The target was a lipocalin/cytosolic fatty-acid binding domain-containing protein from fungi of the class Sordariomycetes, and the sequence used may represent a single domain. Its binding site combined β-strand surface, where backbone groups were available for hydrogen bonding, with neighboring loops bearing both nonpolar and polar side chains.

Target sequence: MRSFALLPLAAAALASCQNDTTSPAPAVPNVVPSLWDGECYYPTGDIGFGLESYLGRWYQVAGTLAPFTGNCKCIRAEYSLNDNGTVKVNNTCEAAGRAVNILGTASPADPGYGAKGVFRVQFPGQPGPECAGPNYIVQDYTGDFAIVQSSNFSTLFILSREQQVEGDVLDAWIDRAGLLGSNLDNVIKNDQTECQFN

Starting minibinder, 76 residues: MKYTKLEIAEKMVEIVIERNPDEENINLTEIPKEEIQKVWKILKERYDVEYDEDNAEKIYYEYLPYIFFLFGQESE

This is the structural model for those sequences.
């Protein structure tokens, strides 16, 4: 009788009062799969992740607002395989009317952090990590989209193979990231319009 | 005048771009040491930004993360 086959009966007499988890409290991250290593929480990577299919170009279509993000448009990443099996990371955007980029490296995280799609990304000058585990976790991967989450759910990127994403499709992916534990308060849609240097 | 780390990083990128007017793409992680020193000298001349001359390259790379959105970037 209390079949949670689905919640849509909620408006009915049964489940119209959804429990208090419908309140806007950020406790939702505690209900999603994650690993605690004594210092930080790490979301579970998507078991469907495959590195070979993940390589190539991704456009950042939404993500956590960082101090510089508002001055940087047409954000994209290019992933390729180094000879030693690490991933070359080439992040590019348009800043001050030019294409500018930085190069970094992604290495697989310690296997103790679990499923595929868990990496440590390093750029030159990056401060020493607060968390020992991965800072790049492909939490959800469909081949055309990726939800990438950092440790402690602190930084979100929504990546798309297509540079242009219809607004309602992007809204759905942002909502999905929220269901997967992201705090959406500081998430913005990245500007992928009028790009000069694709 | 005092600038935040982000403001210094933005001025730094503007100077690098300004000094490379014919470049279509500028790799901020592969700027030569000598160029980095010139960028710091201009930052000091224009904006009175002090820097440790003996560590100019190291300090330059410490400012880069404030310019780009980095995966796993720490907030300030």
């Amino acid at each position: 009788m209390r079949s949670f086959a689905l919640l849509p009966l909620a408006a009915a007499a049964l489940a119209s009062c959804q429990n208090d988890t419908t309140s806007p409290a950020p406790a939702v991250p505690n209900v999603v799969p994650s690993l605690w290593d004594g210092e930080c929480y790490y979301p579970t990577g998507d078991i469907g992740f495959g590195l070979e299919s993940y390589l190539g170009r991704w456009y950042q279509v939404a993500g956590t607002l960082a101090p510089f993000t508002g001055n940087c448009k047409c954000i994209r990443a290019e992933y390729s395989l180094n000879d030693n099996g690490t991933v070359k990371v080439n992040n590019t955007c348009e800043a001050a009317g030019r294409a500018v980029n930085i190069l970094g490296t992604a290495s697989p995280a310690d296997p103790g952090y679990g499923a595929k799609g868990v990496f440590r990304v390093q750029f030159p000058g990056q401060p020493g990590p607060e968390c020992a585990g991965p800072n790049y976790i492909v939490q959800d991967y469909t081949g055309d989209f990726a939800i990438v989450q950092s440790s402690n759910f602190s930084t979100l990127f929504i990546l798309s193979r297509e540079q242009q994403v219809e607004g309602d499709v992007l809204d759905a992916w942002i909502d999905r990231a929220g269901l997967l534990g992201s705090n959406l308060d500081n998430v913005i849609k990245n500007d992928q319009t009028e790009c000069q240097f694709n | 005048m005092k600038y935040t780390k982000l403001e210094i990083a933005e001025k730094m990128v503007e100077i690098v771009i300004e000094r490379n007017p014919d470049e279509e793409n500028i790799n901020l992680t592969e700027i030569p040491k000598e160029e980095i020193q010139k960028v710091w000298k201009i930052l000091k001349e224009r904006y009175d930004v002090e820097y440790d001359e003996d560590n100019a390259e190291k300090i330059y790379y410490e400012y880069l993360p404030y310019i780009f959105f980095l995966f796993g970037q720490e907030s300030e």

All structures and binding effects described here were predicted by computation, and none was measured experimentally.

In the starting model, binder Ile26 and Leu28 formed backbone hydrogen bonds with the target strand carrying Ala99 and Asn101. The binder's first helix lay against target Phe68, Arg98 and Val100, and its C-terminal loop brought two phenylalanines, Phe68 and Phe69, to the interface. Each candidate was made from the running best, initially the starting design, and compared with it.

## Candidate 1: position 29

Binder Thr29 was changed to Asp. This loop threonine had rested against target Ile102 and Pro124 and hydrogen-bonded to the Leu103 backbone. Compared with the running best, the substitution produced looser predicted binding and was discarded. Aspartate kept the hydrogen bond and contacted Ile102 and Leu103, but not Pro124. A charged group probably suited these nonpolar neighbors less well than threonine did.

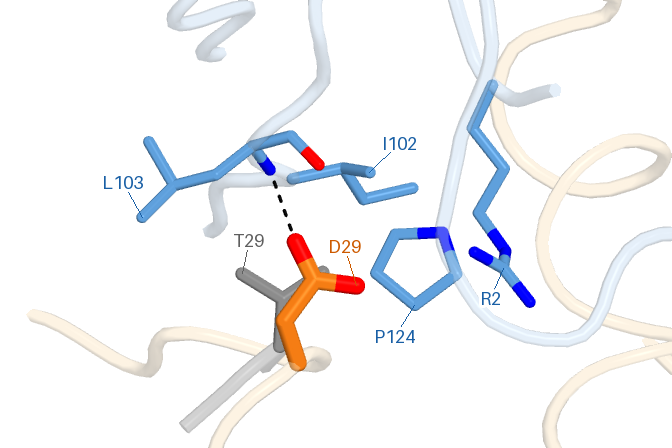
Binder Thr29 to Asp, with the old side chain in gray, the new one in orange, and target Arg2, Ile102, Leu103 and Pro124 in blue. Throughout, dashed lines are the polar contacts of just the one model drawn; a bond that most other predictions lack is treated as absent in the text.

## Candidate 2: positions 24 and 74

Two binder loop substitutions were combined, Glu24 to Asp and Glu74 to Pro. Glu24 had grazed target Ala99 and Phe197, and Glu74 had grazed target Glu130. With this pair, the binder ended up binding about as well as before in the prediction, and neither was kept. Asp24 made a backbone hydrogen bond with Ala99 and lay against Phe197, while Pro74 just reached target Thr155. These contacts brought no evident net benefit.

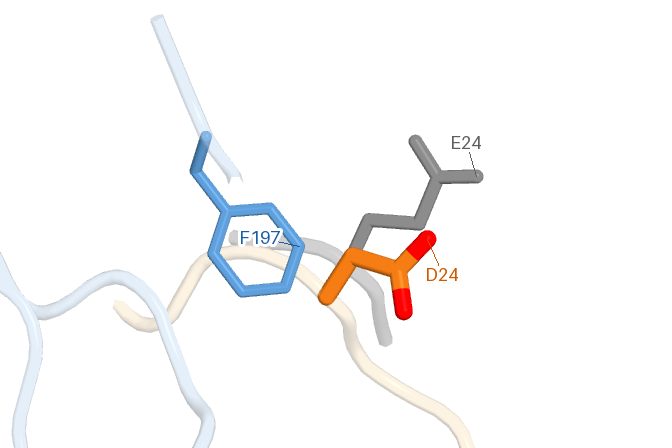
Binder Glu24 to Asp beside target Phe197.

## Candidate 3: position 17

Ile17, in the binder's first helix, was changed to Tyr. The isoleucine had nestled against target Arg98 and Val100. Following this substitution, the binder was predicted to bind far less tightly, so Ile17 stayed. The candidate could not be placed reliably on the target, leaving its contacts unknown. One possibility was that the long aromatic side chain did not fit a space suited to isoleucine.

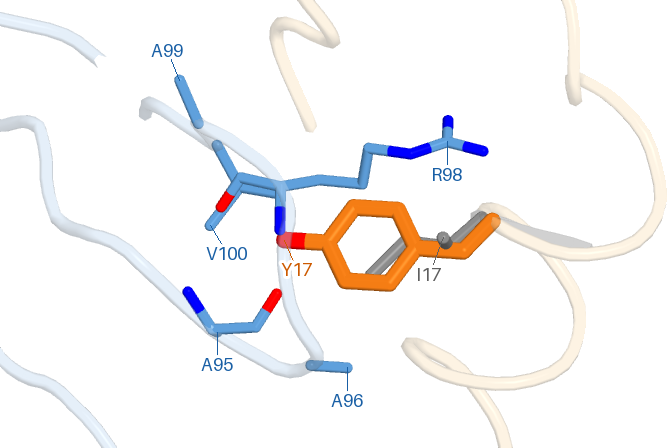
Binder Ile17 to Tyr, overlaid on the earlier design's pose, near target Ala95, Arg98 and Val100.

## Candidate 4: position 70

Leu70, in the binder's C-terminal loop, was changed to Pro. The leucine had made only marginal contact with target Phe157. For this substitution, the computed binding verdict was favorable, and the candidate became the running best. Pro70 sat against target Ala66 and Thr155, with a hydrogen bond from its backbone to Thr155. Elsewhere, binder Thr29 lost contact with target Ile102, as did binder Tyr61 with target Pro124. Proline restricts the backbone and may have held the loop in a shape complementary to this surface.

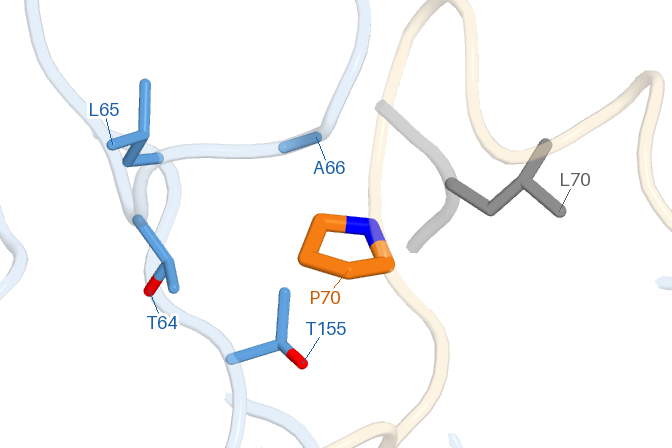
Binder Leu70 to Pro, with the earlier binder overlaid on the candidate's pose, near target Thr64, Leu65, Ala66 and Thr155.

## Candidate 5: positions 25 and 73

Binder Asn25 was changed to His and Gln73 to Glu. Asn25, in the binder's strand, had brushed target Ala99, whereas loop residue Gln73 had no persistent partner. The predicted outcome was a gain of affinity, and both substitutions were carried forward. His25 lay against target Ala99 and Phe197, Glu73 still lacked a steady contact, and binder Val13 lost contact with target Phe68. Packing of the histidine ring offered the most visible explanation, but neither substitution was tested alone.

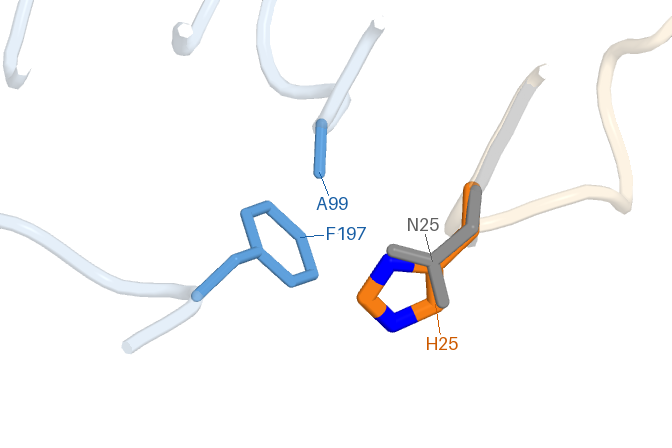
Binder Asn25 to His with target Ala99 and Phe197.

## Candidate 6: position 24

Binder Glu24 to Asp was next examined alone. In the running best, Glu24 now shared a backbone hydrogen bond with target Ala99 and rested on Phe197. The substitution produced predicted binding about equivalent to that of the running best and was not adopted. Asp24 preserved both interactions, and binder Leu28 gained contact with target Ile102. The length of the acidic side chain apparently mattered little, consistent with a hydrogen bond made through the backbone.

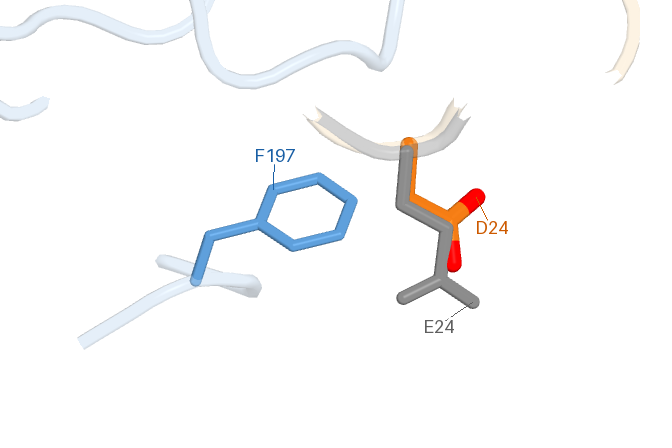
Binder Glu24 to Asp next to target Phe197.

## Candidate 7: position 69

Binder Phe69, a loop residue lying against target Ile75 and Asn91, was changed to Ser. Following this substitution, the binder was expected to bind about as tightly as the running best, which was retained. Ser69 only skimmed target Gln60 and Phe157, while binder Tyr61 gained contact with target Gly125. That adjustment may have compensated, although the contacts did not clearly explain why losing the ring was tolerated.

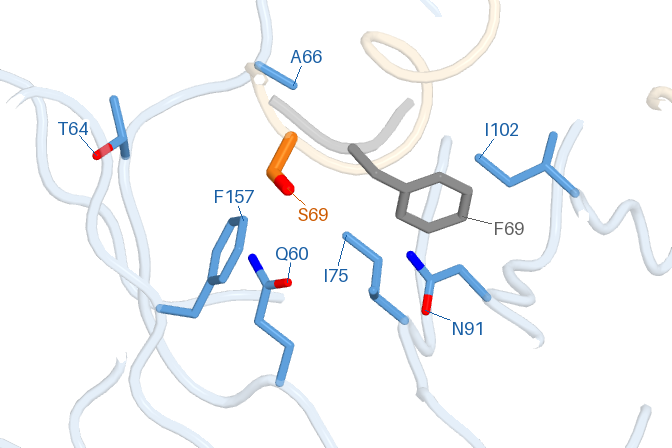
Binder Phe69 to Ser among target Gln60, Ile75, Asn91 and Phe157.

## Candidate 8: positions 25 and 70

Binder His25 to Gly was combined with Pro70 to Leu. His25 had contacted target Ala99 and Phe197, and Pro70 had contacted target Ala66, Thr155 and Phe157. The computed binding verdict on this pair was strongly unfavorable, and both were discarded.

Gly25 scarcely reached Ala99, and Leu70 retained only Phe157. Binder Glu24 lost its interactions with Ala99 and Phe197, and binder Ile17 lost a backbone hydrogen bond to target Arg98, although new packing appeared at target Ala95 and Ile102. Both substitutions increased backbone freedom and may have loosened separate parts of the interface, but their shares could not be distinguished.

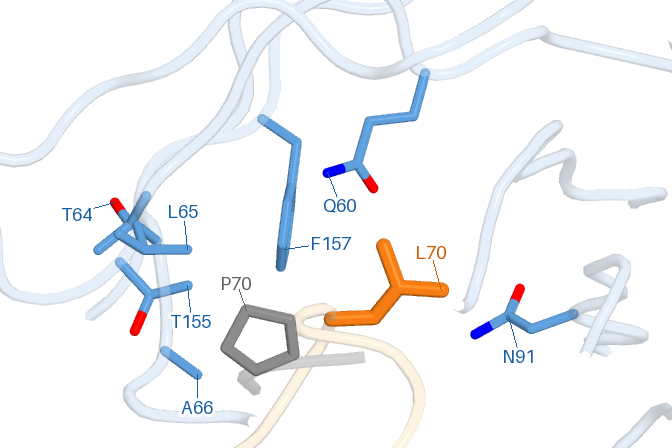
Binder Pro70 to Leu near target Ala66, Thr155 and Phe157.

## Candidate 9: position 10

Glu10, in the binder's first helix, was changed to Ser. The glutamate had leaned on target Phe68. The predicted outcome was essentially no change in affinity, and Glu10 was retained. Ser10 made only glancing contact with target Pro67 and Phe68, but binder Val13, Ile67 and Phe68 all gained interactions with that target phenylalanine. Binder Ile17 lost its packing against target Arg98, and binder Gly72 its hydrogen bond to target Thr155. These gains and losses may have balanced.

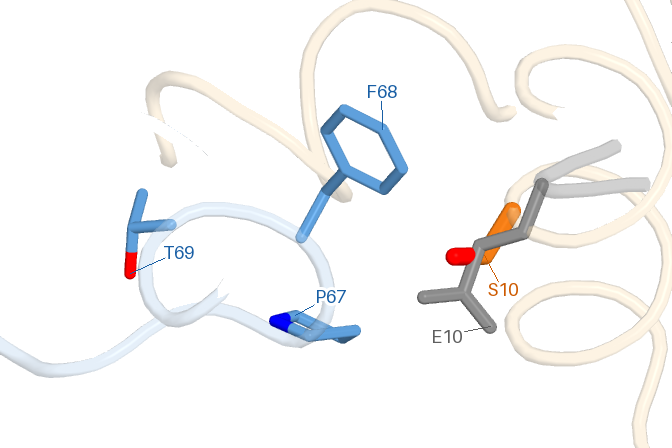
Binder Glu10 to Ser beside target Pro67, Phe68 and Thr69.

## Candidate 10: positions 28 and 66

Binder Leu28 was changed to Glu and Tyr66 to Phe. Leu28, just beyond the strand, had rested on target Val100 and paired with the Asn101 backbone. Tyr66, in the third helix, had hydrogen-bonded to target Gln126. Relative to the running best, the pair produced much looser predicted binding and was rejected.

Glu28 kept both contacts, whereas Phe66, lacking the hydroxyl, only brushed target Ala66 and Gln126. A charge placed against nonpolar Val100, the missing hydrogen bond, or both could have been responsible.

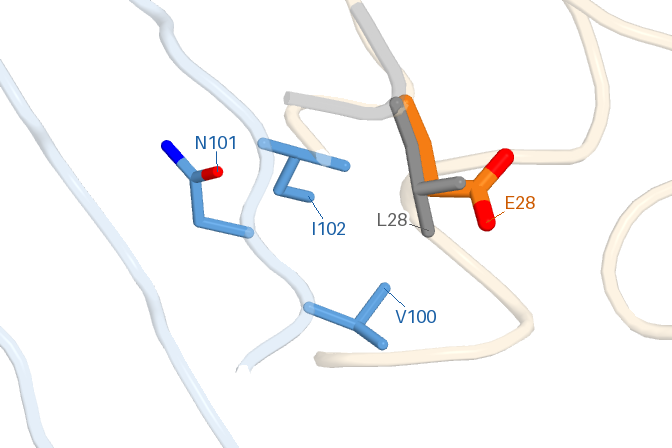
Binder Leu28 to Glu alongside target Val100, Asn101 and Ile102.

## Candidate 11: positions 66 and 73

Binder Tyr66 to Ile was combined with Glu73 to Asp. Tyr66 had hydrogen-bonded to target Gln126, and Glu73 had no stable contact. With these substitutions, the modelled binder ended up binding about as well as before, and neither was adopted. Ile66 lightly touched target Ala66, Thr69 and Gln126, Asp73 grazed target Pro129 and Glu130, and binder Tyr61 gained contact with target Gly125. The Gln126 hydrogen bond thus seemed dispensable, which suggested, without proving, that Glu28 had been the main liability in candidate 10.

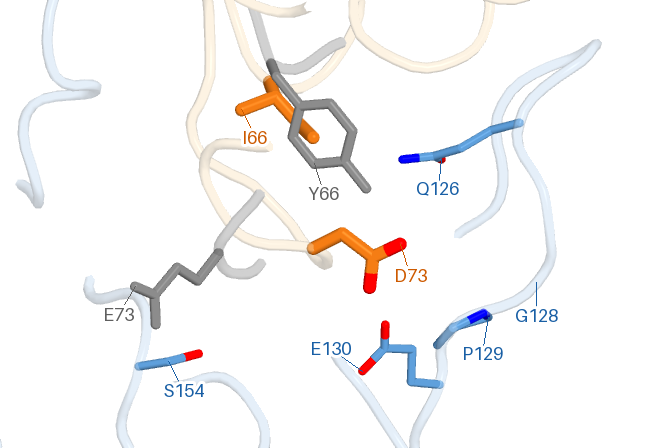
Binder Glu73 to Asp and Tyr66 to Ile near target Gln126, Pro129 and Glu130.

## Candidate 12: position 61

Tyr61, in the binder's third helix, was changed to Phe. It had made only faint contact with the target loop residues Pro124, Gly125 and Gln126. Following this substitution, the binder was predicted to bind more tightly and became the running best. Phe61 touched the same residues just as faintly, so the contacts did not explain the gain. Removing a hydroxyl with no target partner may have lowered the cost of displacing water.

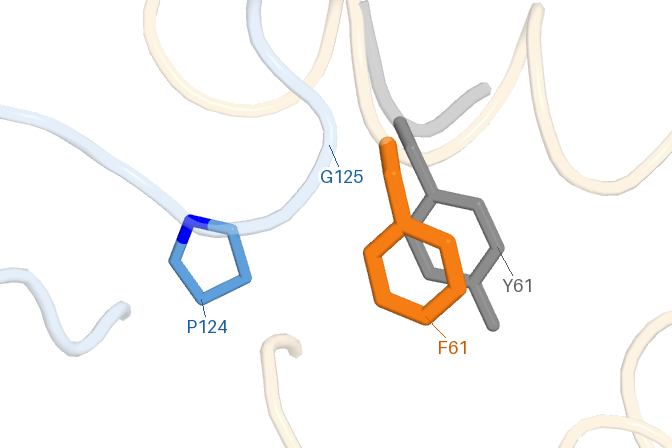
Binder Tyr61 to Phe beside target Pro124 and Gly125.

## Candidate 13: position 69

Binder Phe69 to Ser was repeated in the new running best, where the ring lay against target Asn91, Thr92, Cys93 and Ile102. The computed binding verdict was unfavorable, and Phe69 was kept. Ser69 hydrogen-bonded to target Gln60 but reproduced none of that packing. Binder Pro70 gained contact with target Thr64, while binder Phe71 lost contact with target Tyr136. The contrast with candidate 7 suggested that the ring's value depended on how the loop was seated.

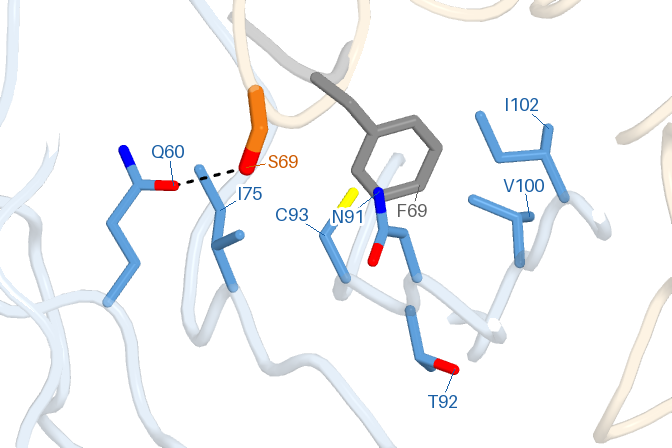
Binder Phe69 to Ser among target Gln60, Asn91, Thr92, Cys93 and Ile102.

## Candidate 14: positions 21 and 29

Two binder loop residues were changed, Pro21 to Glu and Thr29 to Ile. Pro21 had grazed target Arg98, while Thr29 had contacted target Leu103 and Pro124 and hydrogen-bonded to the Leu103 backbone. The predicted outcome was a large loss of affinity, and the pair was discarded. No dependable bound arrangement emerged. Isoleucine lacks threonine's hydroxyl and glutamate lacks proline's rigidity, so either substitution could have contributed.

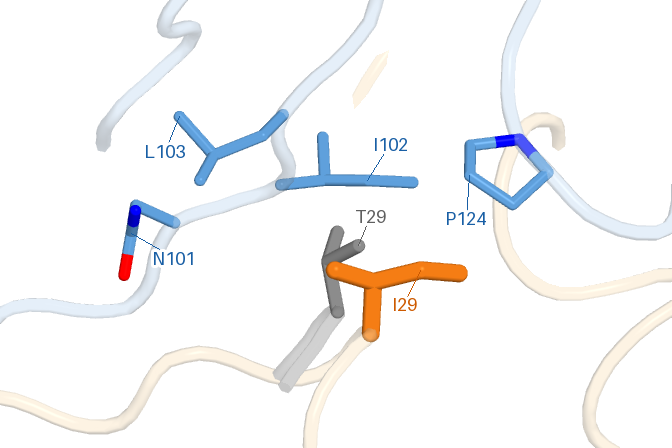
Binder Thr29 to Ile near target Asn101, Ile102, Leu103 and Pro124.

## Candidate 15: position 30

Binder Glu30, a loop residue in slight contact with target Leu103, was changed to Lys. Compared with the running best, this charge reversal produced looser predicted binding and was not retained. Lys30 was equally peripheral to Leu103, but binder Phe69 lost contact with target Ile102. The local contacts offered no explanation, and the effect may have been electrostatic or indirect.

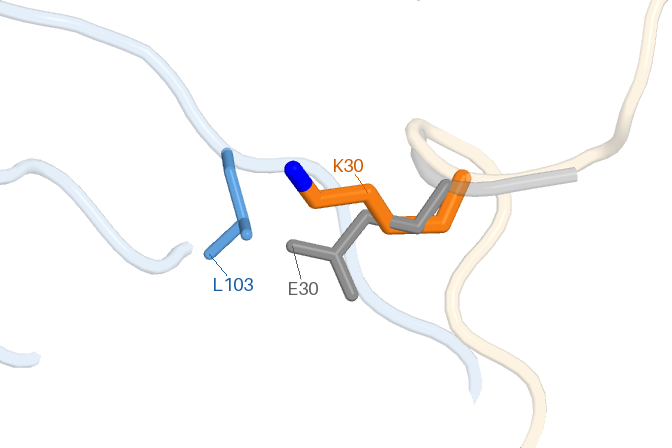
Binder Glu30 to Lys beside target Leu103.

## Candidate 16: positions 21 and 24

Binder Pro21 to Glu was combined with Glu24 to Val. Pro21 had skimmed target Arg98, and Glu24 had paired with the target Ala99 backbone and rested on Phe197. With both substitutions, the binder ended up binding far worse in the prediction, and the running best stood. Its placement was too uncertain to assign contacts. Sharing Pro21 to Glu with candidate 14 raised the possibility that proline shaped the loop approaching the strand, although that substitution was never isolated.

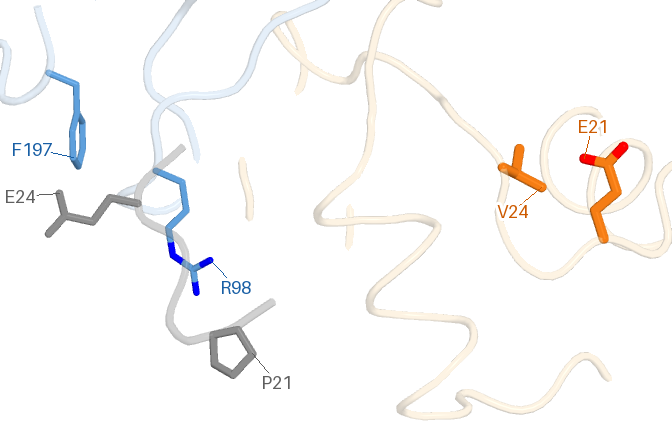
Binder Glu24 to Val and Pro21 to Glu, overlaid on the earlier design's pose, with target Arg98 and Phe197.

## Candidate 17: position 6

Leu6, which lay against target Phe68 from the binder's first helix, was changed to Ile. Following this substitution, the binder was expected to bind about as tightly as the running best, and Leu6 remained. Ile6 had no lasting target contact, suggesting that this position contributed little.

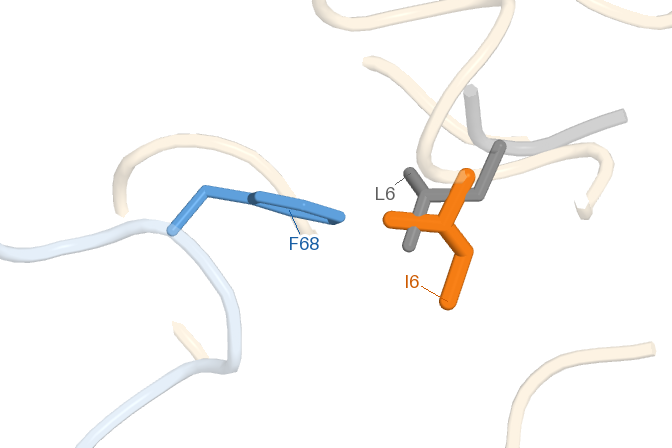
Binder Leu6 to Ile near target Phe68.

## Final design and target preferences

The best design overall was candidate 12, which carried Asn25 to His, Tyr61 to Phe, Leu70 to Pro and Gln73 to Glu. Its predicted binding was far better than that of the starting design, and its interface was modelled with confidence.

Final sequence: MKYTKLEIAEKMVEIVIERNPDEEHINLTEIPKEEIQKVWKILKERYDVEYDEDNAEKIYFEYLPYIFFPFGEESE

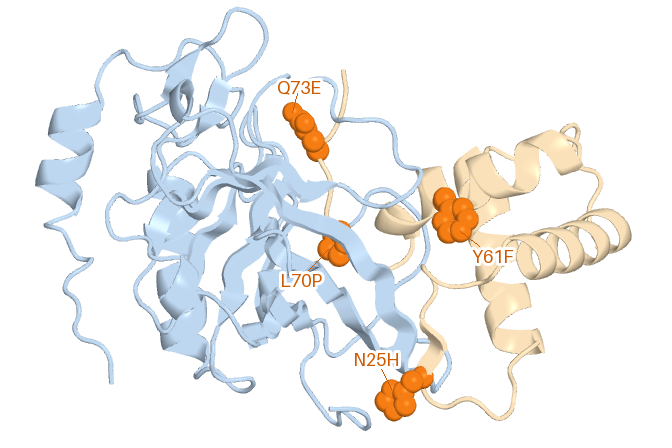
The whole final complex, with the target in pale blue, the binder in pale orange, and side chains that differ from the start as orange spheres.

The predictions favored a binder whose residues 24 to 29 ran along the target strand from Ala99 to Leu103, held largely by backbone hydrogen bonds. The preferred binder side chains were Glu or Asp at 24, His at 25 against target Phe197, nonpolar Leu at 28 against target Val100, and Thr at 29 for its hydrogen bond and packing. Support for His25 and Leu28 came only from paired substitutions. Nearby, aliphatic binder Ile17 covered target Arg98 and Val100.

The predictions also favored a C-terminal binder loop with rigid Pro70 and aromatic Phe69, together with Phe rather than Tyr at 61. In the final model, binder Phe68 lay against target Cys72, Cys93 and Val100, and binder Phe71 against target Val121, Phe123, Tyr136 and Phe157, although neither was varied. Binder Glu73 contacted target Cys131 and hydrogen-bonded to Ser151, but its individual contribution remained unresolved.

Binder positions 6, 10 and 66 each tolerated a substitution. The predictions argued against bulky Tyr at 17, Asp at 29, Lys at 30 and, with Phe61 present, Ser at 69. Paired substitutions further cautioned against Glu at 21 or 28, Val at 24, Gly at 25 and Ile at 29.